The target, a cyclophilin TM1367-like domain-containing protein, has the sequence: MRTQPGRPTQPGQPTPPTRIRISWPAGHLTAALDDTPTTRALAGELPLVSTARTWGEEVYFDTGTRVPRETDARQVVEPGTVAFWTDGDAPALPYGPTPLSRGTECRLASPCNIVGRIDGDPRHLATVRDGDPVRVELLTSP

The starting design, an 87-residue minibinder, has the sequence: MKKVIKVLDKILEEIEKNFKKEKGKMTEEGAEEYRETKKWMVNQMLDFLKENPDLSEEEKIEFLLQQKKPMKFLLDKVVRRYKKKNQ

This is the structural model for those sequences.
Amino acid sequence: MRTQPGRPTQPGQPTPPTRIRISWPAGHLTAALDDTPTTRALAGELPLVSTARTWGEEVYFDTGTRVPRETDARQVVEPGTVAFWTDGDAPALPYGPTPLSRGTECRLASPCNIVGRIDGDPRHLATVRDGDPVRVELLTSP
Amino acid sequence: MKKVIKVLDKILEEIEKNFKKEKGKMTEEGAEEYRETKKWMVNQMLDFLKENPDLSEEEKIEFLLQQKKPMKFLLDKVVRRYKKKNQ
Repeated sequence: MRTQPGRPTQPGQPTPPTRIRISWPAGHLTAALDDTPTTRALAGELPLVSTARTWGEEVYFDTGTRVPRETDARQVVEPGTVAFWTDGDAPALPYGPTPLSRGTECRLASPCNIVGRIDGDPRHLATVRDGDPVRVELLTSP
Repeated sequence: MKKVIKVLDKILEEIEKNFKKEKGKMTEEGAEEYRETKKWMVNQMLDFLKENPDLSEEEKIEFLLQQKKPMKFLLDKVVRRYKKKNQ
């Protein structure tokens, strides 16, 4: 059977992952987002400015994005995970132990949708101060 | 067990005090959402304690105390979202 004529794209070729920049007064980092219902909703609201909050070795900030919890939501994650805390409409960016952690784990306040990973060293988030302005924007590769 | 309940009760008293302070700044819809959010958060805390019976009493107390910051975040979000115009 011949393939369907007239399709302009090649089926099975992955699109580039959505990439974002997260910036605060002392620095910035970038992240690659998975293609999930949460990331589609969040990306549609970028660019955004919010106020960072810290909670142990985690940064979170509110958005206007409301999405349901996804079936693969997790509470214990690796440092550098980009999570979305659906209870607070908030990206959560753990980089080490939180006040709920047992040992060295990254434990979020509740199960969060997993939406991506920070590029490079997530320990740069340690420079975020509670109350810092935070900006999130799409990175569109030329 | 009794210390855990006392900590939870104190947290709930703090939430109620904040509600009384903030309710006049919100619409009626906001006041209802605040109450529902409080109810939901309490249920989440109780579910966590039930699902983690191996935690010591001190670990359970620490869990409850560490919920205060994210709980305040959620409740403040409700107050902001439902703020009466001309605040």

The site on the target combines aromatic strand residues (W55, Y60, W85), a nonpolar loop segment (P99, L100), acidic residues (E58, D62, D87, D89, D130) and arginines (R53, R66, R102). All structures and binding outcomes here are predicted rather than measured. Each step modifies the parent, the best design so far; substituted residues belong to the binder, and their contact partners to the target.

The first step is Q66A in helix 3, where the glutamine has no assignable contacts because the starting design cannot be placed reliably. Our model suggests that Q66A enhances recognition of the target, and it is retained. A66 rests against P99 and forms a backbone hydrogen bond to W55, a close approach that its small side chain probably permits.

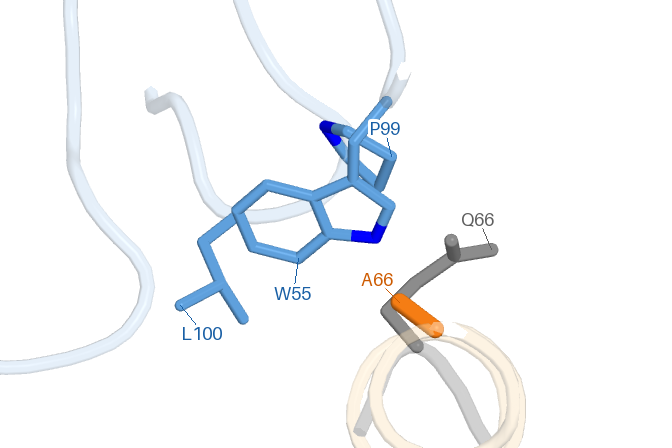
Q66A near target W55, P99 and L100, with the old side chain in gray, the new in orange and the target's residues in blue. Here and below, any dashes link polar atoms that lie close in one sampled model; the text counts only contacts that most of the models share.

P70K replaces a helix 3 proline lying against W55 and W85. Compared with the parent, it is predicted to enhance affinity and is carried forward. K70 keeps both contacts, reaches Y60 and A109, and forms a salt bridge with E58. Lysine likely suits this spot because its methylenes lie along the aromatic rings while its amine meets the acid.

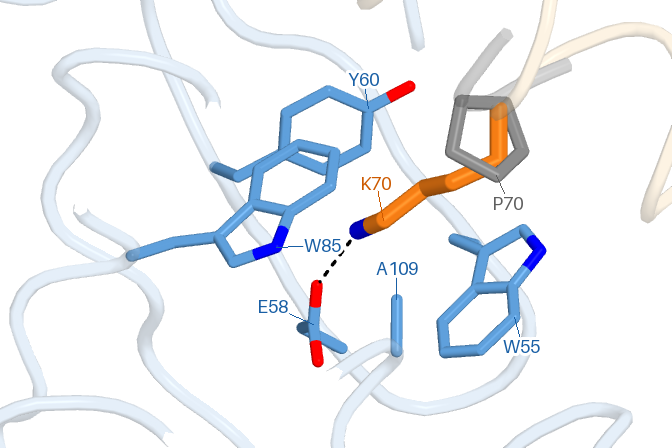
P70K among target W55, E58, Y60, W85 and A109.

One turn along, L74R alters a leucine touching W85 and D87. With L74R, the modeled complex seems about as tightly bound, and the parent stands. R74 keeps both partners and pairs electrostatically with D87, a gain perhaps offset by the cost of desolvating the charges.

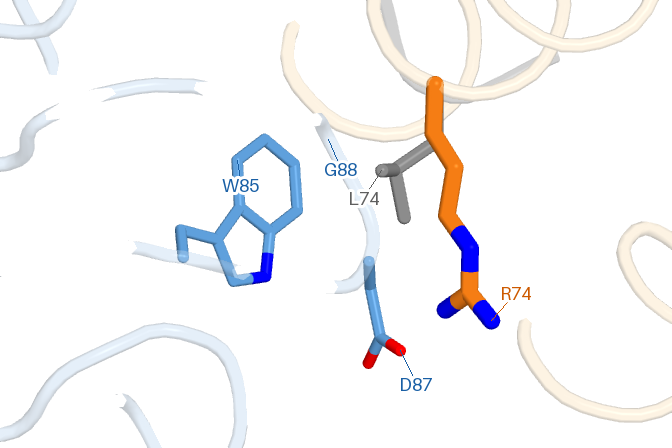
L74R beside target W85, D87 and G88.

K70F exchanges the lysine that spans the target's aromatic cluster and E58 for phenylalanine. It greatly weakens predicted binding and is discarded. F70 still meets W55, Y60, W85 and A109, but the salt bridge disappears and binder F73 leaves A90. Nonpolar contact apparently cannot replace the charge pair.

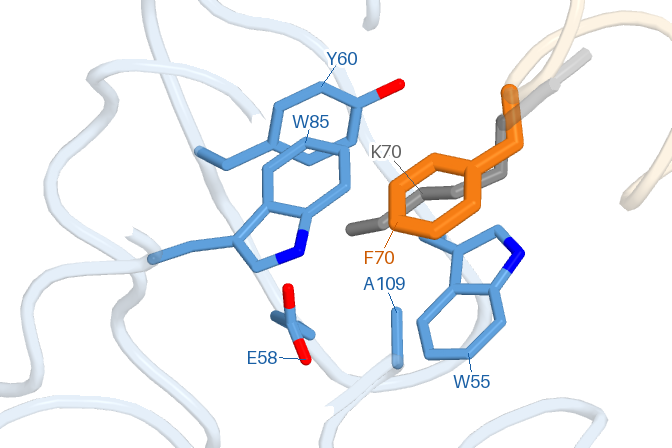
K70F among target W55, E58, Y60, W85 and A109.

The next step combines F73W and V78K in helix 3. F73 touches R53, Y60, D62, W85, G88 and A90, whereas V78 has no stable partner. Carrying both, the design is expected to bind more strongly and becomes the parent. W73 retains R53, Y60, D62 and W85, and K78 lies near the like-charged R66. Binder K77 shifts its hydrogen bonding from the backbone of T63 to those of G88 and D89, while binder A66 loses its bond to W55. The larger ring may fill the site better, but neither substitution is tested alone.

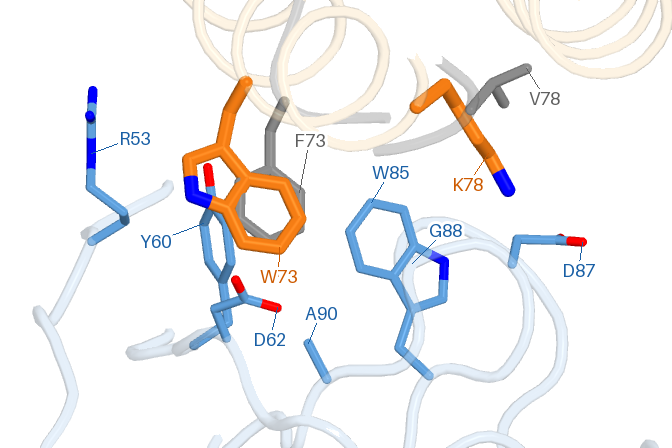
F73W and V78K with target R53, Y60, D62, W85, D87, G88 and A90.

N52E, F63I and R81E follow together. Loop residue N52 grazes R102; in helix 3, F63 covers P99 and L100, and R81 pairs with D89 close to R66. The modeled complex suggests that the trio loosens binding considerably, so it is dropped. E52 has no lasting contact, I63 keeps only P99, and E81 pairs with R66 but faces the acidic D89. Binder F48 also leaves L100. Poorer coverage of that leucine and repulsion from D89 could both contribute.

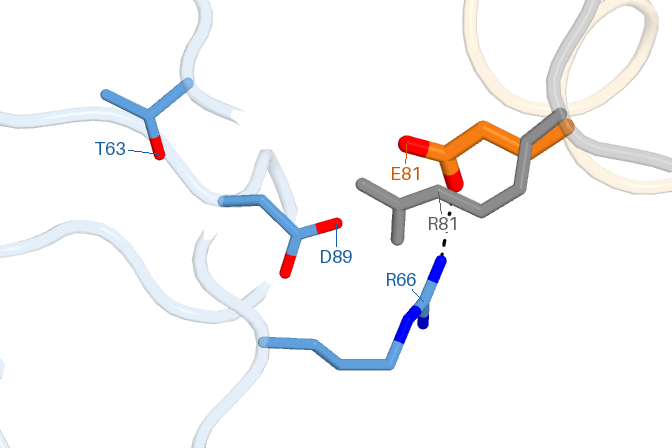
R81E near target T63, R66 and D89.

K70P restores the starting proline in place of the lysine that engages E58 and the aromatic cluster. Our model suggests that this severely hinders recognition, and lysine stays. P70 reaches only W55, and binder Q44 and Q67 lose L100 and W55, respectively. Proline lacks both reach and charge, and may also distort the helix.

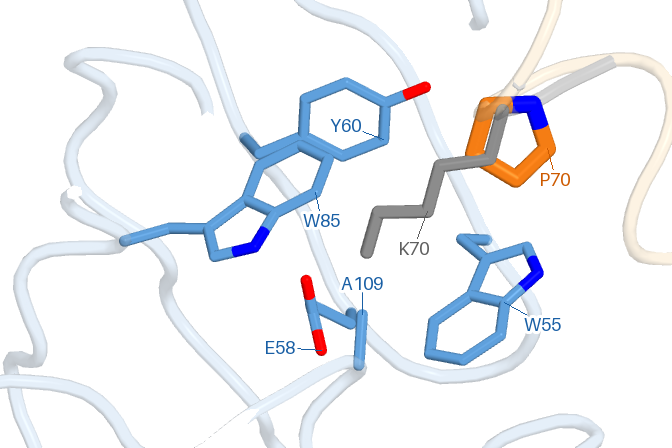
K70P among target W55, E58, Y60, W85 and A109.

K77S shortens a helix 3 lysine that pairs with D62 and hydrogen-bonds to the backbones of G88 and D89. It is predicted to roughly preserve affinity and is not adopted. S77 makes no persistent contact, but binder K78 gains a hydrogen bond to the D87 backbone, which may compensate.

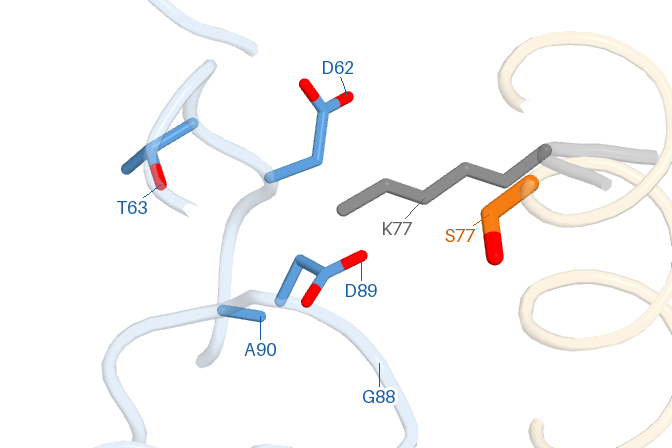
K77S near target D62, T63, G88, D89 and A90.

W73E and Y82I replace the tryptophan lying against R53, Y60, D62 and W85 and a helix 3 tyrosine that brushes R66. With this pair, the computed complex seems far more loosely bound, and the parent is kept. The variant cannot be positioned with confidence, so its contacts are unknown. Trading a large ring for a carboxylate near D62 is a plausible cause, although Y82I may contribute.

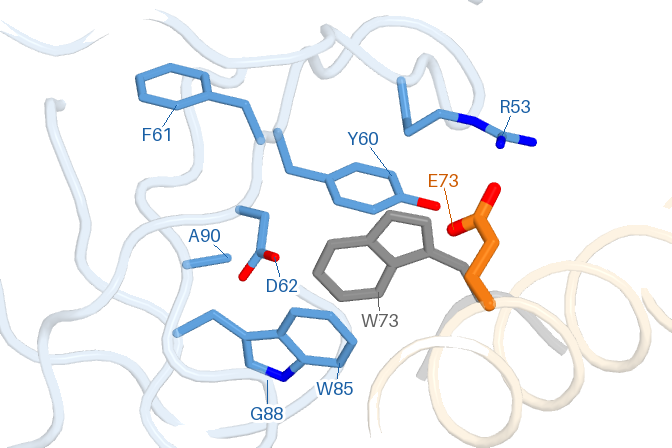
W73E, overlaid on the parent's pose, near target R53, Y60, D62 and W85.

Q44R, F48M and R80S span two helices. In helix 2, Q44 and F48 both touch L100, and Q44 hydrogen-bonds to the A109 backbone; in helix 3, R80 pairs with D62. The combination sharply weakens predicted binding and is set aside. None of the new side chains holds a contact, and binder Q67 loses W55. Uncovering L100 may again matter, but the effects cannot be separated.

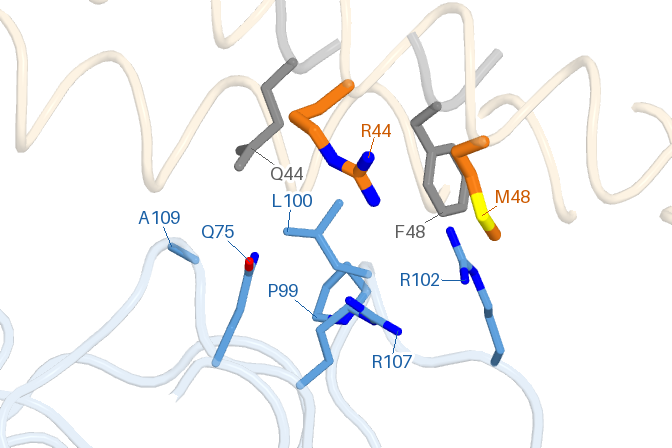
Q44R and F48M with target Q75, P99, L100, R102, R107 and A109.

Q67M, L74A and R81K all lie in helix 3, where Q67 touches and hydrogen-bonds to W55, L74 meets W85, and R81 pairs with D89 near R66. Carrying all three, the design is predicted to be a stronger binder and succeeds the parent. M67 bridges W55 and L100, A74 fits against W85 and D87, and K81 keeps the D89 salt bridge while lying along R66. Binder A66 regains its bond to W55, binder W40 trades D87 for P111, and binder Q44 releases L100 and A109. A closer fit of helix 3 may be responsible, with no single substitution isolated.

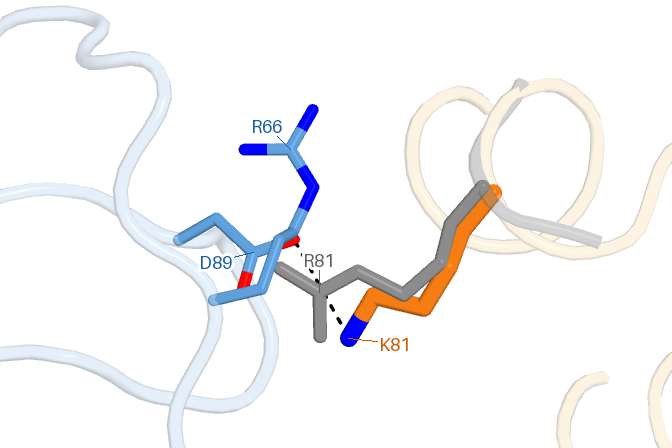
R81K near target R66 and D89, with the earlier binder overlaid on the new pose.

A66V and M67V alter the alanine at W55 and P99 and the methionine between W55 and L100. The modeled complex suggests that they loosen binding greatly, and neither is kept. V66 touches W55 and P99 without the backbone hydrogen bond, V67 only skims L100, and binder K69 loses its links to T54 and D130. Valine is plausibly too bulky at the first position and too short at the second.

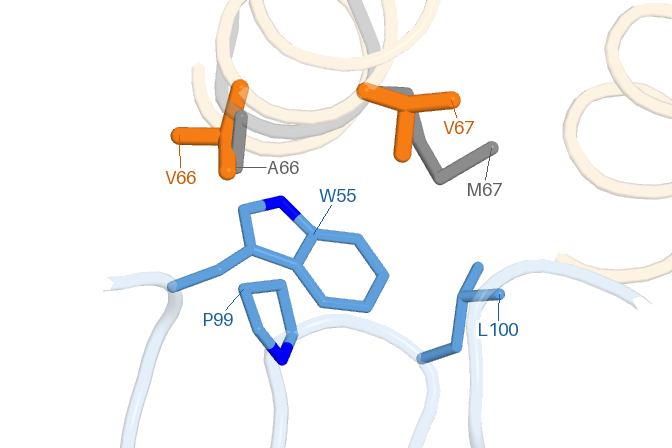
A66V and M67V with target W55, P99 and L100.

A74Q lengthens the side chain nestled against W85 and D87. Our model suggests that it strongly hinders recognition, so alanine remains. Q74 has the same neighbors, although binder K78 loses a salt bridge with D87. The contacts do not fully explain so large an effect, nor does size alone, since leucine and arginine are interchangeable here in an earlier parent.

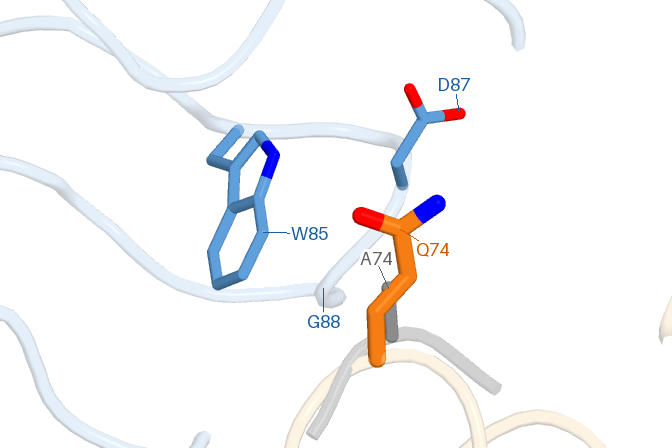
A74Q beside target W85, D87 and G88.

A66P places proline where alanine touches P99 and hydrogen-bonds to W55. Compared with the parent, it is predicted to reduce affinity substantially and is rejected. P66 preserves both interactions, but binder A74 and K78 lose contacts with D87, and binder W73 its hydrogen bond to G88. Proline, which has no amide hydrogen, may perturb the helix and displace its later turns.

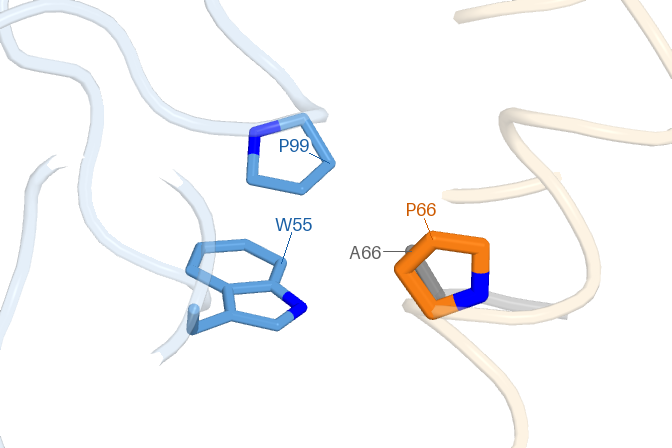
A66P beside target W55 and P99.

A66V is then tried alone on the same alanine at W55 and P99. With it, the modeled complex seems more loosely bound, and the parent stands. V66 keeps P99 but loses the hydrogen bond, probably because its branched side chain holds the backbone away. The setback is smaller than with both valines, suggesting that M67V carries its own cost.

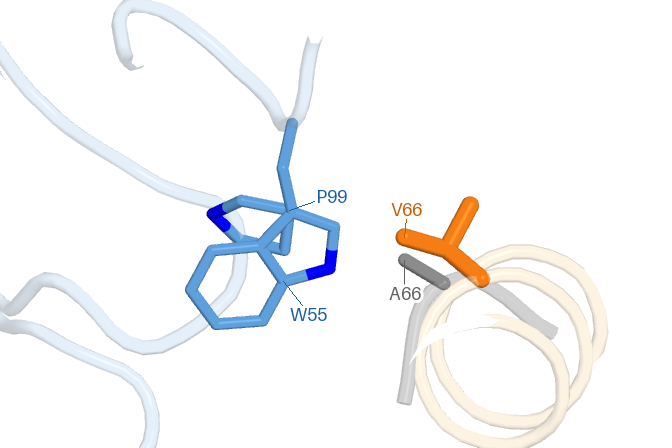
A66V beside target W55 and P99.

In helix 2, E51I replaces a glutamate paired with R102. It has essentially no effect on predicted binding and is not retained. I51 leans against R102, so nonpolar contact may substitute for the salt bridge, or the bridge may contribute little.

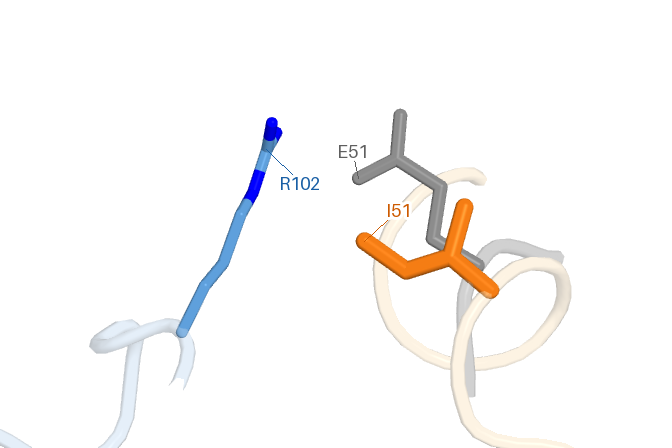
E51I beside target R102.

W73H shrinks a ring that now touches R53, Y60, F61, D62, W85 and G88 and hydrogen-bonds to the G88 backbone. Carrying it, the design is expected to bind much like the parent, which is kept. H73 gives up R53 and F61 but preserves the rest, while binder K77 and R80 gain salt bridges with D89 and D62, respectively. A smaller aromatic ring apparently suffices, perhaps with their help.

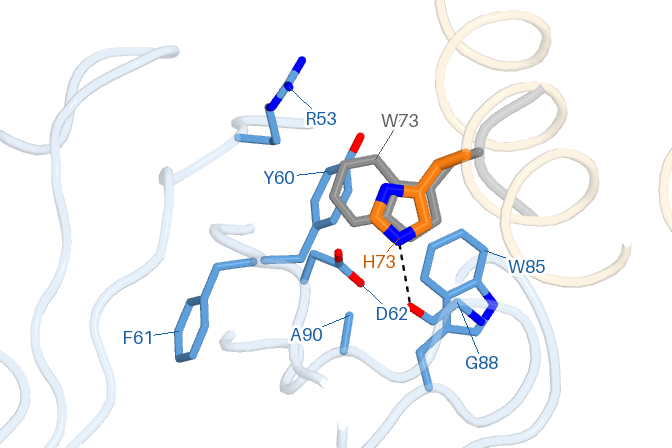
W73H among target R53, Y60, F61, D62, W85 and G88.

E32K and E51D in helix 2 are combined with R80K in helix 3. Of the original residues, only E51 consistently engages the target, through R102. The modeled complex suggests that binding is little changed, and the parent remains. D51 maintains the salt bridge, K32 finds no partner and K80 merely brushes R66, which probably leaves the interface much as before.

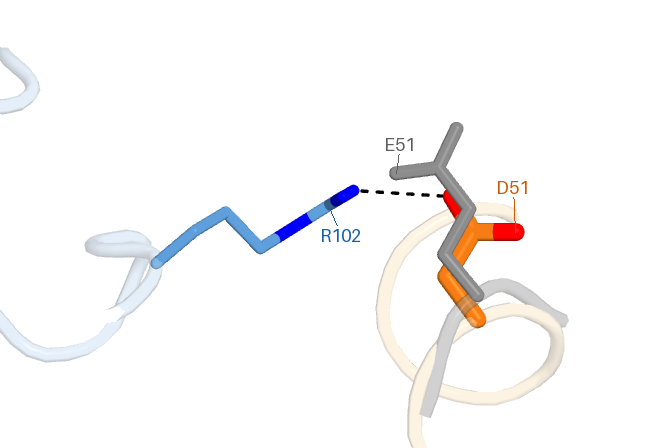
E51D beside target R102.

E51Q and K81R alter the glutamate paired with R102 and the lysine contacting R66 and D89. Our model suggests that they scarcely affect recognition, and they are not adopted. Q51 lets go of R102, while R81 reproduces the lysine's contacts. The R102 salt bridge therefore appears dispensable.

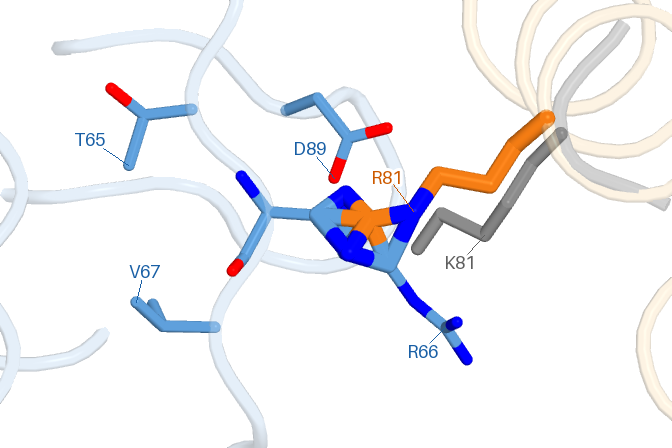
K81R near target T65, R66, V67 and D89.

The best design carries Q66A, Q67M, P70K, F73W, L74A, V78K and R81K, and is predicted to bind far better than the start, through a confidently modeled interface. Its sequence is: MKKVIKVLDKILEEIEKNFKKEKGKMTEEGAEEYRETKKWMVNQMLDFLKENPDLSEEEKIEFLLAMKKKMKWALDKKVRKYKKKNQ

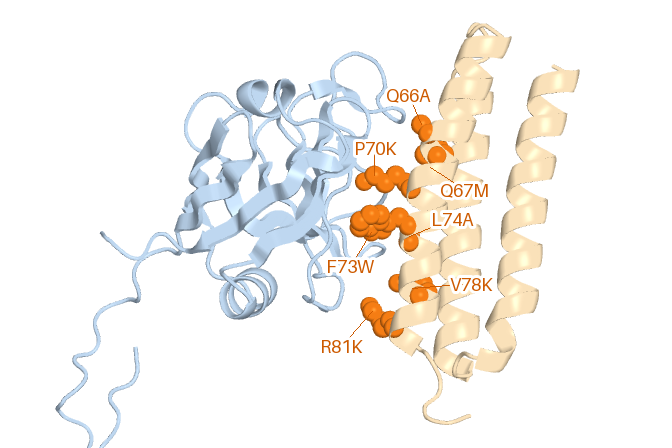
The final complex, with the target in pale blue, the binder in pale orange and side chains that differ from the start as orange spheres.

The predictions favor a binder that lays helix 3 across the target's aromatic cluster, with alanine at binder position 66 for close approach to W55, lysine at 70 to reach E58, and an aromatic ring at 73 against Y60 and W85. Methionine at 67 and alanine at 74 suit this arrangement. Evidence from combined substitutions also supports phenylalanines at 48 and 63 over the target's nonpolar loop, and a positive charge at 81 for D89, whereas positions 51 and 77 tolerate the replacements tried. The predictions disfavor proline at 66 or 70, valine at 66 and probably 67, an uncharged residue at 70, glutamine at 74 and, less certainly, an acid at 73 or 81.